The target is a DUF1971 domain-containing protein from Endozoicomonas, or possibly one domain of it. The binding site takes in its N-terminal loop and nearby strands, including the stretch from Gly64 to Val68.

Target sequence: MNSLPDHVMAYKKTPVFTQGSMPPGLLKTHKTKQGVWGVLSVLEGSVVFCPEQEDAKKIKLSAGDQWVIQPDQEHHLELDGLVSCYVEFYK

The binder is a 124-residue nanobody that starts as: QVQLVESGGGSVQAGGSLRLSCAASGSTSSINSMAWFRQAPGKGREGVAVIAVRKKYADAVKGRFTISQDNAKNTLYLQMNSLKPEDTAMYYCAAGTSYGLFRNRFDPSDYDYWGQGTQVTVSS

Modelled complex:
Amino acid sequence: MNSLPDHVMAYKKTPVFTQGSMPPGLLKTHKTKQGVWGVLSVLEGSVVFCPEQEDAKKIKLSAGDQWVIQPDQEHHLELDGLVSCYVEFYK
Amino acid sequence: QVQLVESGGGSVQAGGSLRLSCAASGSTSSINSMAWFRQAPGKGREGVAVIAVRKKYADAVKGRFTISQDNAKNTLYLQMNSLKPEDTAMYYCAAGTSYGLFRNRFDPSDYDYWGQGTQVTVSS
Repeated sequence: MNSLPDHVMAYKKTPVFTQGSMPPGLLKTHKTKQGVWGVLSVLEGSVVFCPEQEDAKKIKLSAGDQWVIQPDQEHHLELDGLVSCYVEFYK
Repeated sequence: QVQLVESGGGSVQAGGSLRLSCAASGSTSSINSMAWFRQAPGKGREGVAVIAVRKKYADAVKGRFTISQDNAKNTLYLQMNSLKPEDTAMYYCAAGTSYGLFRNRFDPSDYDYWGQGTQVTVSS
């Protein structure tokens, strides 16, 4: 049950990334800044959201899907073919 | 495999309040949207409130109903205040694994899992 808190506001949006332009840092373990929420939006293709927590399941996201990234949640993305996606940040 | 169980329904006079609960169990990690729907006798199932990236409410309930969740308990709530006879319906909890840019939040076909419902009856 991943949702934004009622009072956080959007303040930054990334460019649209493709499988060829995906920043390498997103493919390695990382997290948002303290107190910052993300919303990953997939426009085309698919990408896999991989939480780093032990026993956490990978989440495949396809065109039209959105996923809320919690503050301080370590994760990485895995490419599985073509993708267009972006992240919007909230605090 | 997600199971949803609603509770908290009942009878109340107009102006009263009720809180519905929906306990989710099973493989809940892939759920990215949950909603309350309702169905009055002889009518279609209609969306009441959705929680996904953001919360959204049907116009008929804005300002009176509040959707919320407790992640520690895997439980969805609907606080219903200032109840009216028109709110009389069977209320259903729904959960989806796809919530997106191109989908209607209040379309029942967008939800993969459903509870059996809890009756709310509001008398004059």

Residues are numbered sequentially along each chain, without an antibody numbering scheme. All structures and outcomes here are computed predictions about the interface, not measurements. Each variant is built on the incumbent, the best design so far, and compared with it.

## V53Y and K55I

What happens when the binder's CDR2 takes V53Y and K55I? The pair is predicted to impair binding severely. Val53 rested against the target's Leu4, Val39, Gln66 and Val68, while Lys55 formed a salt bridge with target Asp6. The variant cannot be placed reliably. Tyrosine may crowd the site and isoleucine cannot pair with a charge, but their effects are inseparable here.

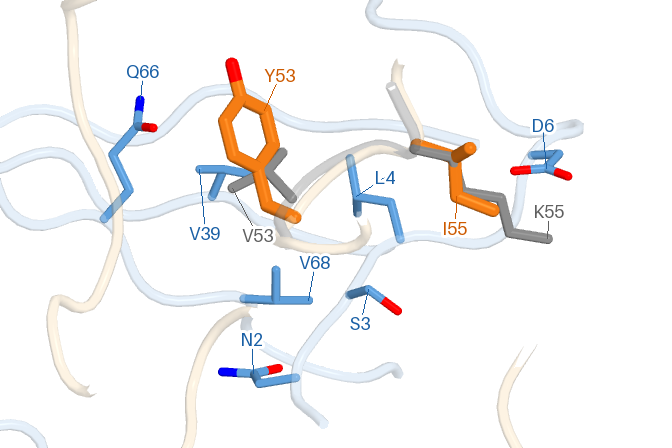
V53Y and K55I near target Leu4, Asp6, Val39, Gln66 and Val68, with old side chains gray, new ones orange and target residues blue. Dashes in these pictures mark polar contacts in a single prediction; the text goes by what most predictions agree on, which may be fewer bonds.

## S29M and A52E

How do S29M in CDR1 and A52E in CDR2 fare? They score far below the incumbent, with no dependable binding arrangement. Ser29 only grazed the target's Lys57, Ile59 and Trp67, and Ala52 its Asn2 to Leu4. Either larger replacement might lack room.

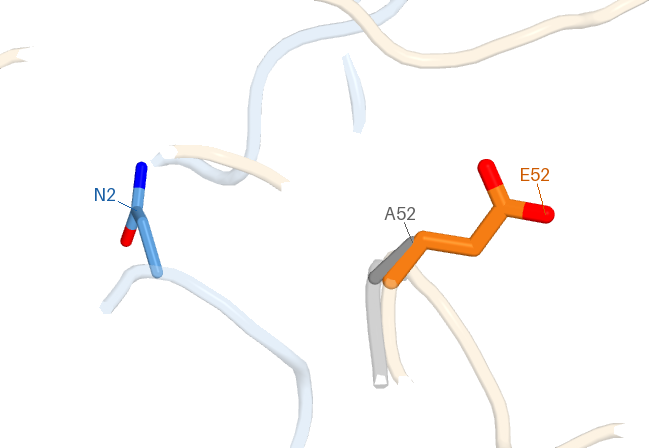
A52E beside target Asn2.

## D110G

Does D110G in CDR3 matter? It is expected to enhance affinity, and this variant becomes the incumbent. Neither aspartate nor glycine keeps steady contact with the target, so any benefit is presumably indirect, perhaps through loop shape or charge.

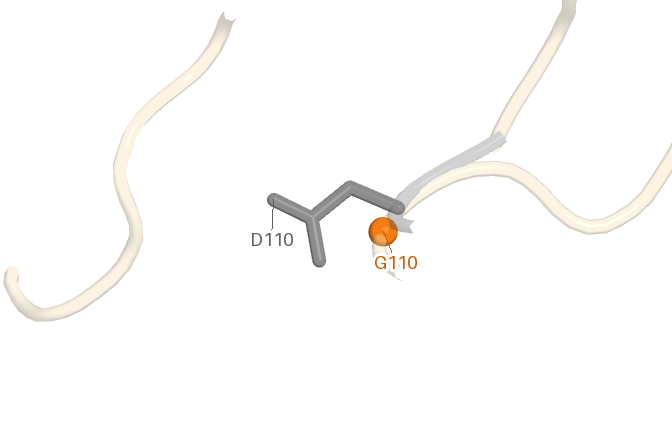
D110G, with no target residue close enough to draw.

## A52T and L101S

What about A52T with L101S in CDR3? The modelled interaction gets much weaker, and the binder's position becomes uncertain. Leu101 lay against target Gln66 and shared a backbone hydrogen bond with Gly64. Serine offers far less packing surface, while threonine adds a branch near the target's N-terminus. Either could be responsible.

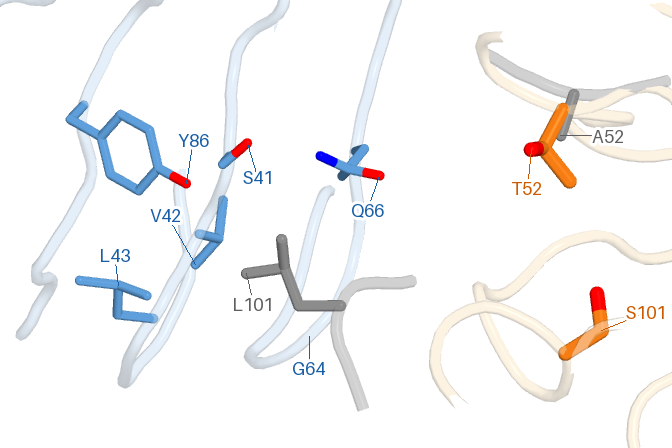
L101S and A52T laid onto the earlier design's pose, with target Ser41, Leu43, Gly64 and Gln66.

## I51R and Y99F

How does the binder take I51R in CDR2 with Y99F in CDR3? This variant scores below the incumbent. Arg51 keeps isoleucine's contact with target Met1 but not with Ser3. That serine also loses its hydrogen bond to binder Gln69, though it gains one to the Ala52 backbone. Phe99, like the tyrosine, only brushes the target around Gly64. The rearrangement at Ser3 may explain the drop.

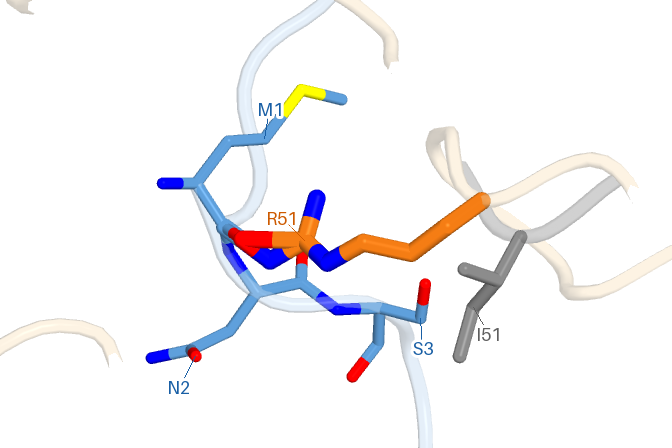
I51R with target Met1, Asn2 and Ser3.

## R54M and F102T

What follows from R54M in CDR2 and F102T in CDR3? Together they are expected to reduce affinity sharply, and no trustworthy complex emerges. Arg54 leaned on target Leu4 and hydrogen-bonded to the backbone of Pro5 and Val8, bonds that methionine's side chain cannot donate. Threonine also replaces the ring that covered target Gly64.

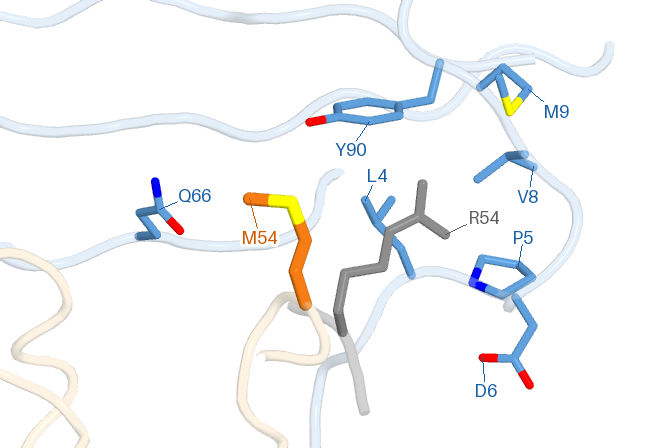
R54M near target Leu4, Pro5 and Val8.

## S33A and Y99F

And if Y99F comes with S33A in CDR1? This combination is predicted to improve binding and is carried forward. Phe99 makes a backbone hydrogen bond with target Gln66, as Tyr99 did in the starting design, while binder Ser98 loses its bond to target Asp65. Position 33 stays in faint contact with target Met1. Removing the hydroxyls may help the loops settle, but neither mutation can claim the gain alone.

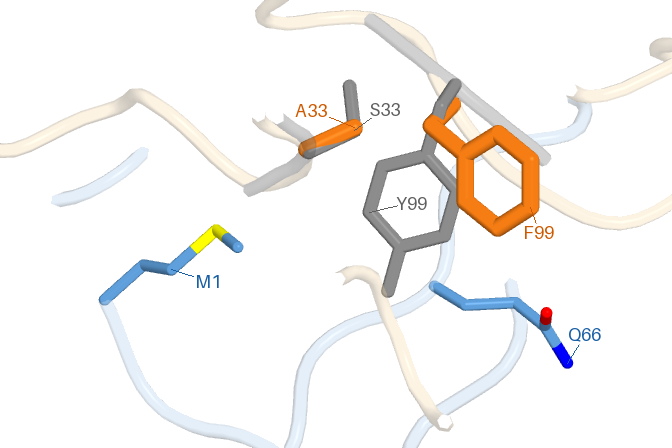
Y99F and S33A with target Met1 and Gln66.

## S29I

What does S29I do by itself? It scores far below the incumbent. Ser29 now sits against target Lys57, whereas isoleucine only skims Lys57 and Trp67. Its branching close to the backbone may fit poorly here.

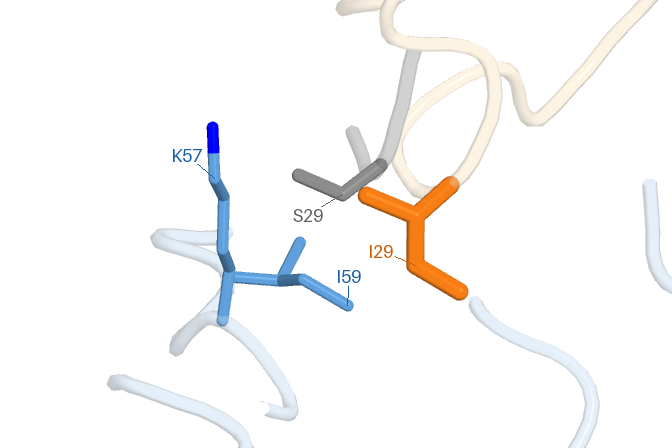
S29I near target Lys57 and Ile59.

## K55N

Is the interface sensitive to K55N? The modelled interaction gets far weaker. Lys55 only lightly touches target Asp6 in the incumbent, and asparagine has no steady contact at all. Binder Ser29 also leaves target Lys57, though Ser98 regains its bond to Asp65. A positive charge near Asp6 may count even without a close salt bridge.

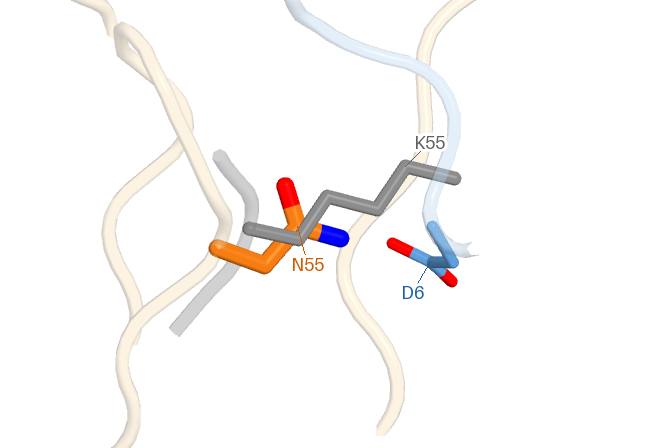
K55N and target Asp6.

## M34A and V53A

What comes of trimming two side chains with M34A and V53A? Binding is predicted to be greatly impaired. Ala34 in CDR1 hardly reaches target Met1. Ala53 keeps the backbone bond to target Leu4 but gives up valine's packing, and Ser29 slips off Lys57. New contacts from binder Phe102 to target Leu43 and binder Arg105 to target Gln66 apparently cannot make up for the lost hydrophobic surface.

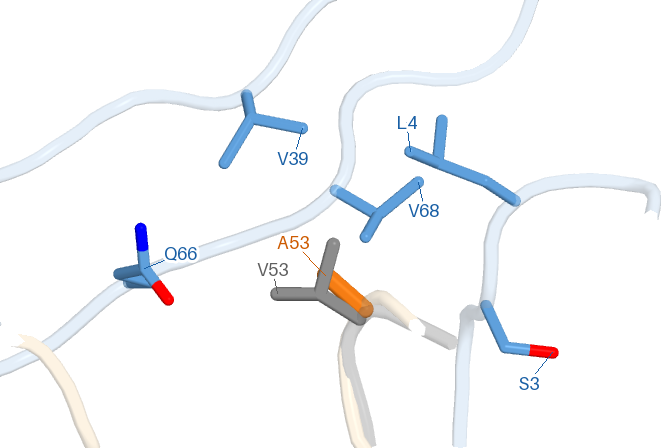
V53A among target Leu4, Val39, Gln66 and Val68.

## V53F and S98K

How do V53F and S98K perform? They are expected to reduce affinity steeply, and the prediction settles on no clear complex. Ser98 had only a glancing contact with target Asp65. Phenylalanine, like tyrosine earlier, may overfill the space valine occupies, although the lysine could contribute too.

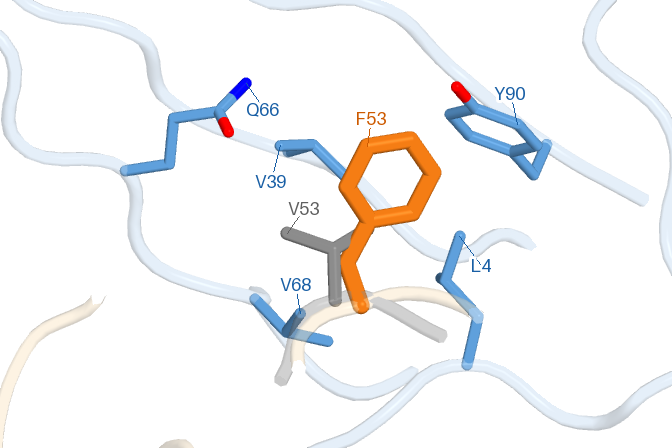
V53F with target Leu4, Val39, Gln66, Val68 and Tyr90.

## K56N

Does K56N in CDR2 change anything? It scores about level with the incumbent, which stays. Neither residue has a lasting contact with the target, and the accompanying loss of binder Ser29's contact with target Lys57 has little apparent cost.

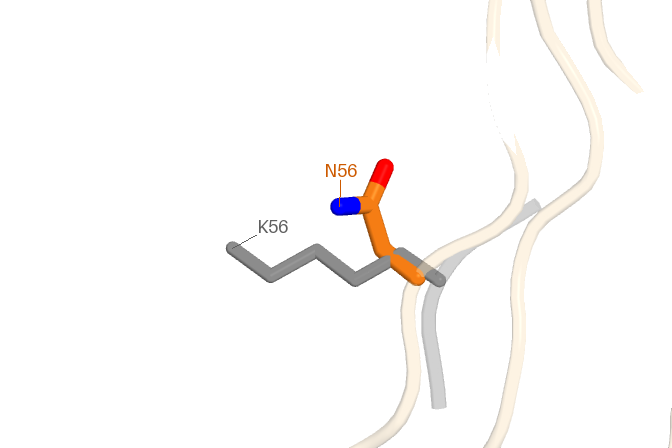
K56N, with no target residue within drawing range.

## S29E

What does a negative charge from S29E bring? The modelled interaction is essentially unchanged, so the mutation is not kept. Glutamate lies against target Lys57 as serine did, without forming a salt bridge.

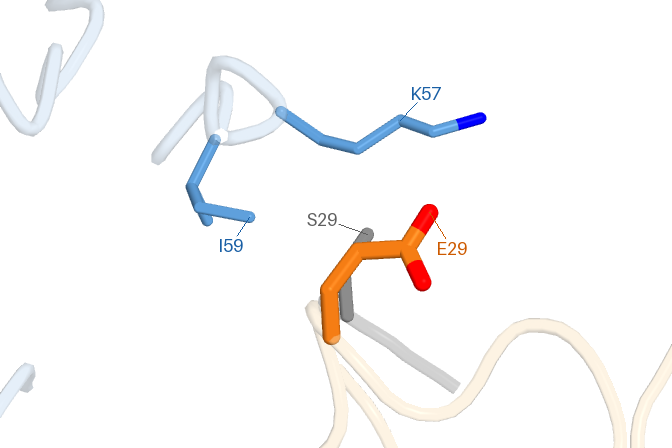
S29E next to target Lys57 and Ile59.

## G100D and L101M

How does CDR3 respond to G100D and L101M? The variant is predicted to impair binding badly. Met101 preserves leucine's contacts with target Ser41, Gly64 and Gln66, and Asp100 presses closer to Gly64, while binder Ser29 loses target Lys57. These contacts explain little. Losing glycine's flexibility, or adding an acid near target Asp65, are possible causes.

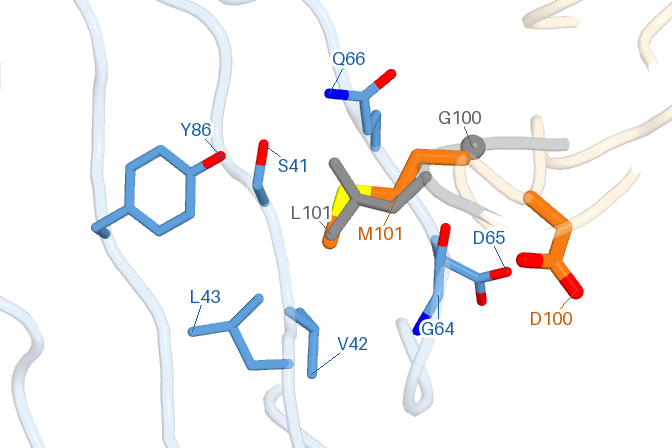
L101M and G100D with target Ser41, Gly64, Asp65 and Gln66.

## R54V

What is the effect of R54V alone? It scores far below the incumbent, and the binder can no longer be positioned with confidence. Valine is short and cannot replace arginine's hydrogen bonds to the backbone of target Pro5 and Val8. With no second mutation involved, this points to Arg54 as an anchor.

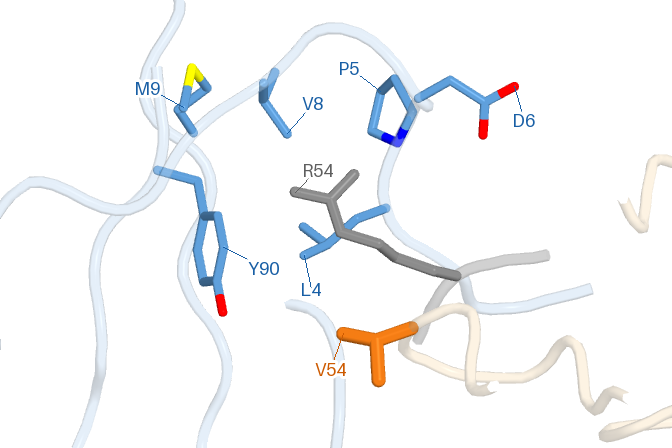
R54V near target Leu4, Pro5 and Val8.

## S29D

How does the shorter acid, S29D, compare? Predicted affinity stays about the same, and the incumbent remains. Aspartate keeps the contact with target Lys57 and adds a salt bridge, whose benefit may be offset by the cost of shedding water from both charges.

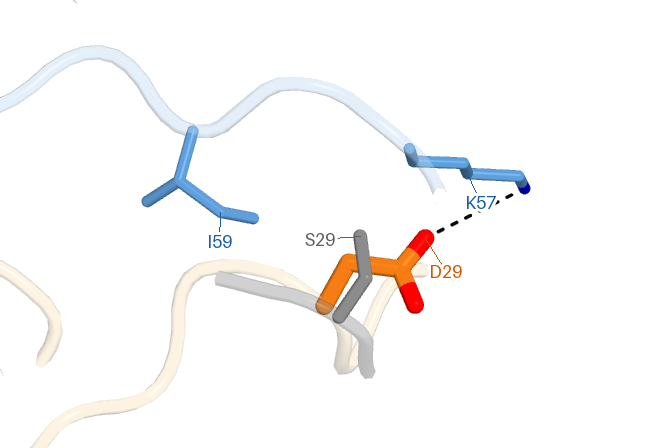
S29D beside target Lys57 and Ile59.

## T28V and S29Y

What do T28V and S29Y do together in CDR1? The modelled interaction gets stronger, making this the new incumbent. Position 28 has no steady target contact before or after. Tyr29 rests on target Lys57, where a flat ring could cover more of the lysine's hydrocarbon chain, though valine may also help indirectly.

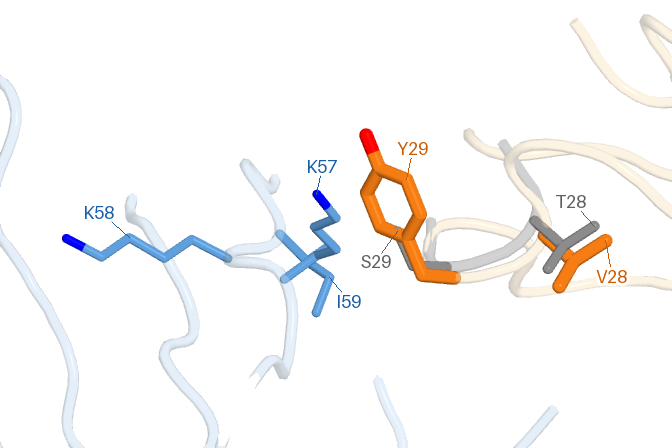
S29Y and T28V with target Lys57, Lys58 and Ile59.

## What this target wants

The best design overall carries T28V, S29Y, S33A, Y99F and D110G. It scores far above the start, with a confidently predicted interface.

Final sequence: QVQLVESGGGSVQAGGSLRLSCAASGSVYSINAMAWFRQAPGKGREGVAVIAVRKKYADAVKGRFTISQDNAKNTLYLQMNSLKPEDTAMYYCAAGTSFGLFRNRFDPSGYDYWGQGTQVTVSS

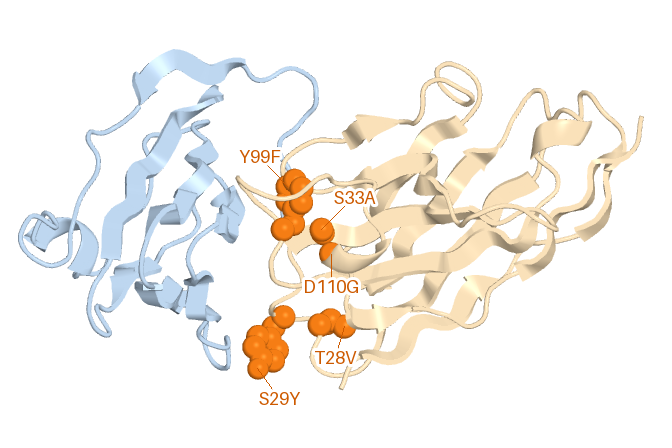
The final complex, with the target pale blue, the binder pale orange and side chains that differ from the start as orange spheres.

The predictions favor keeping the binder's CDR2 core: a compact hydrophobe at 53 against target Leu4, Val39 and Val68, arginine at 54 to reach the backbone of Pro5 and Val8, and lysine at 55 near Asp6. Binder Met34, Ile51 and Asn71 gather around target Met1, and Gln69 bonds to both Met1 and Ser3.

In CDR3, they favor Phe99 and Leu101, whose backbones pair with target Gln66 and Gly64, along with Gly100, the Phe102 ring over target Ala63 and Gly64, and glycine at 110. In CDR1, Asn32 meets target Gln66 and Trp67, and Tyr29, introduced with Val28, covers Lys57. An acid at 29 brings no predicted gain.

The clearest things to avoid are isoleucine at 29, valine at 54 and asparagine at 55. Enlarging Ala52, or making Val53 aromatic or smaller, also looks unfavorable in the predictions, though that evidence comes only from paired mutations.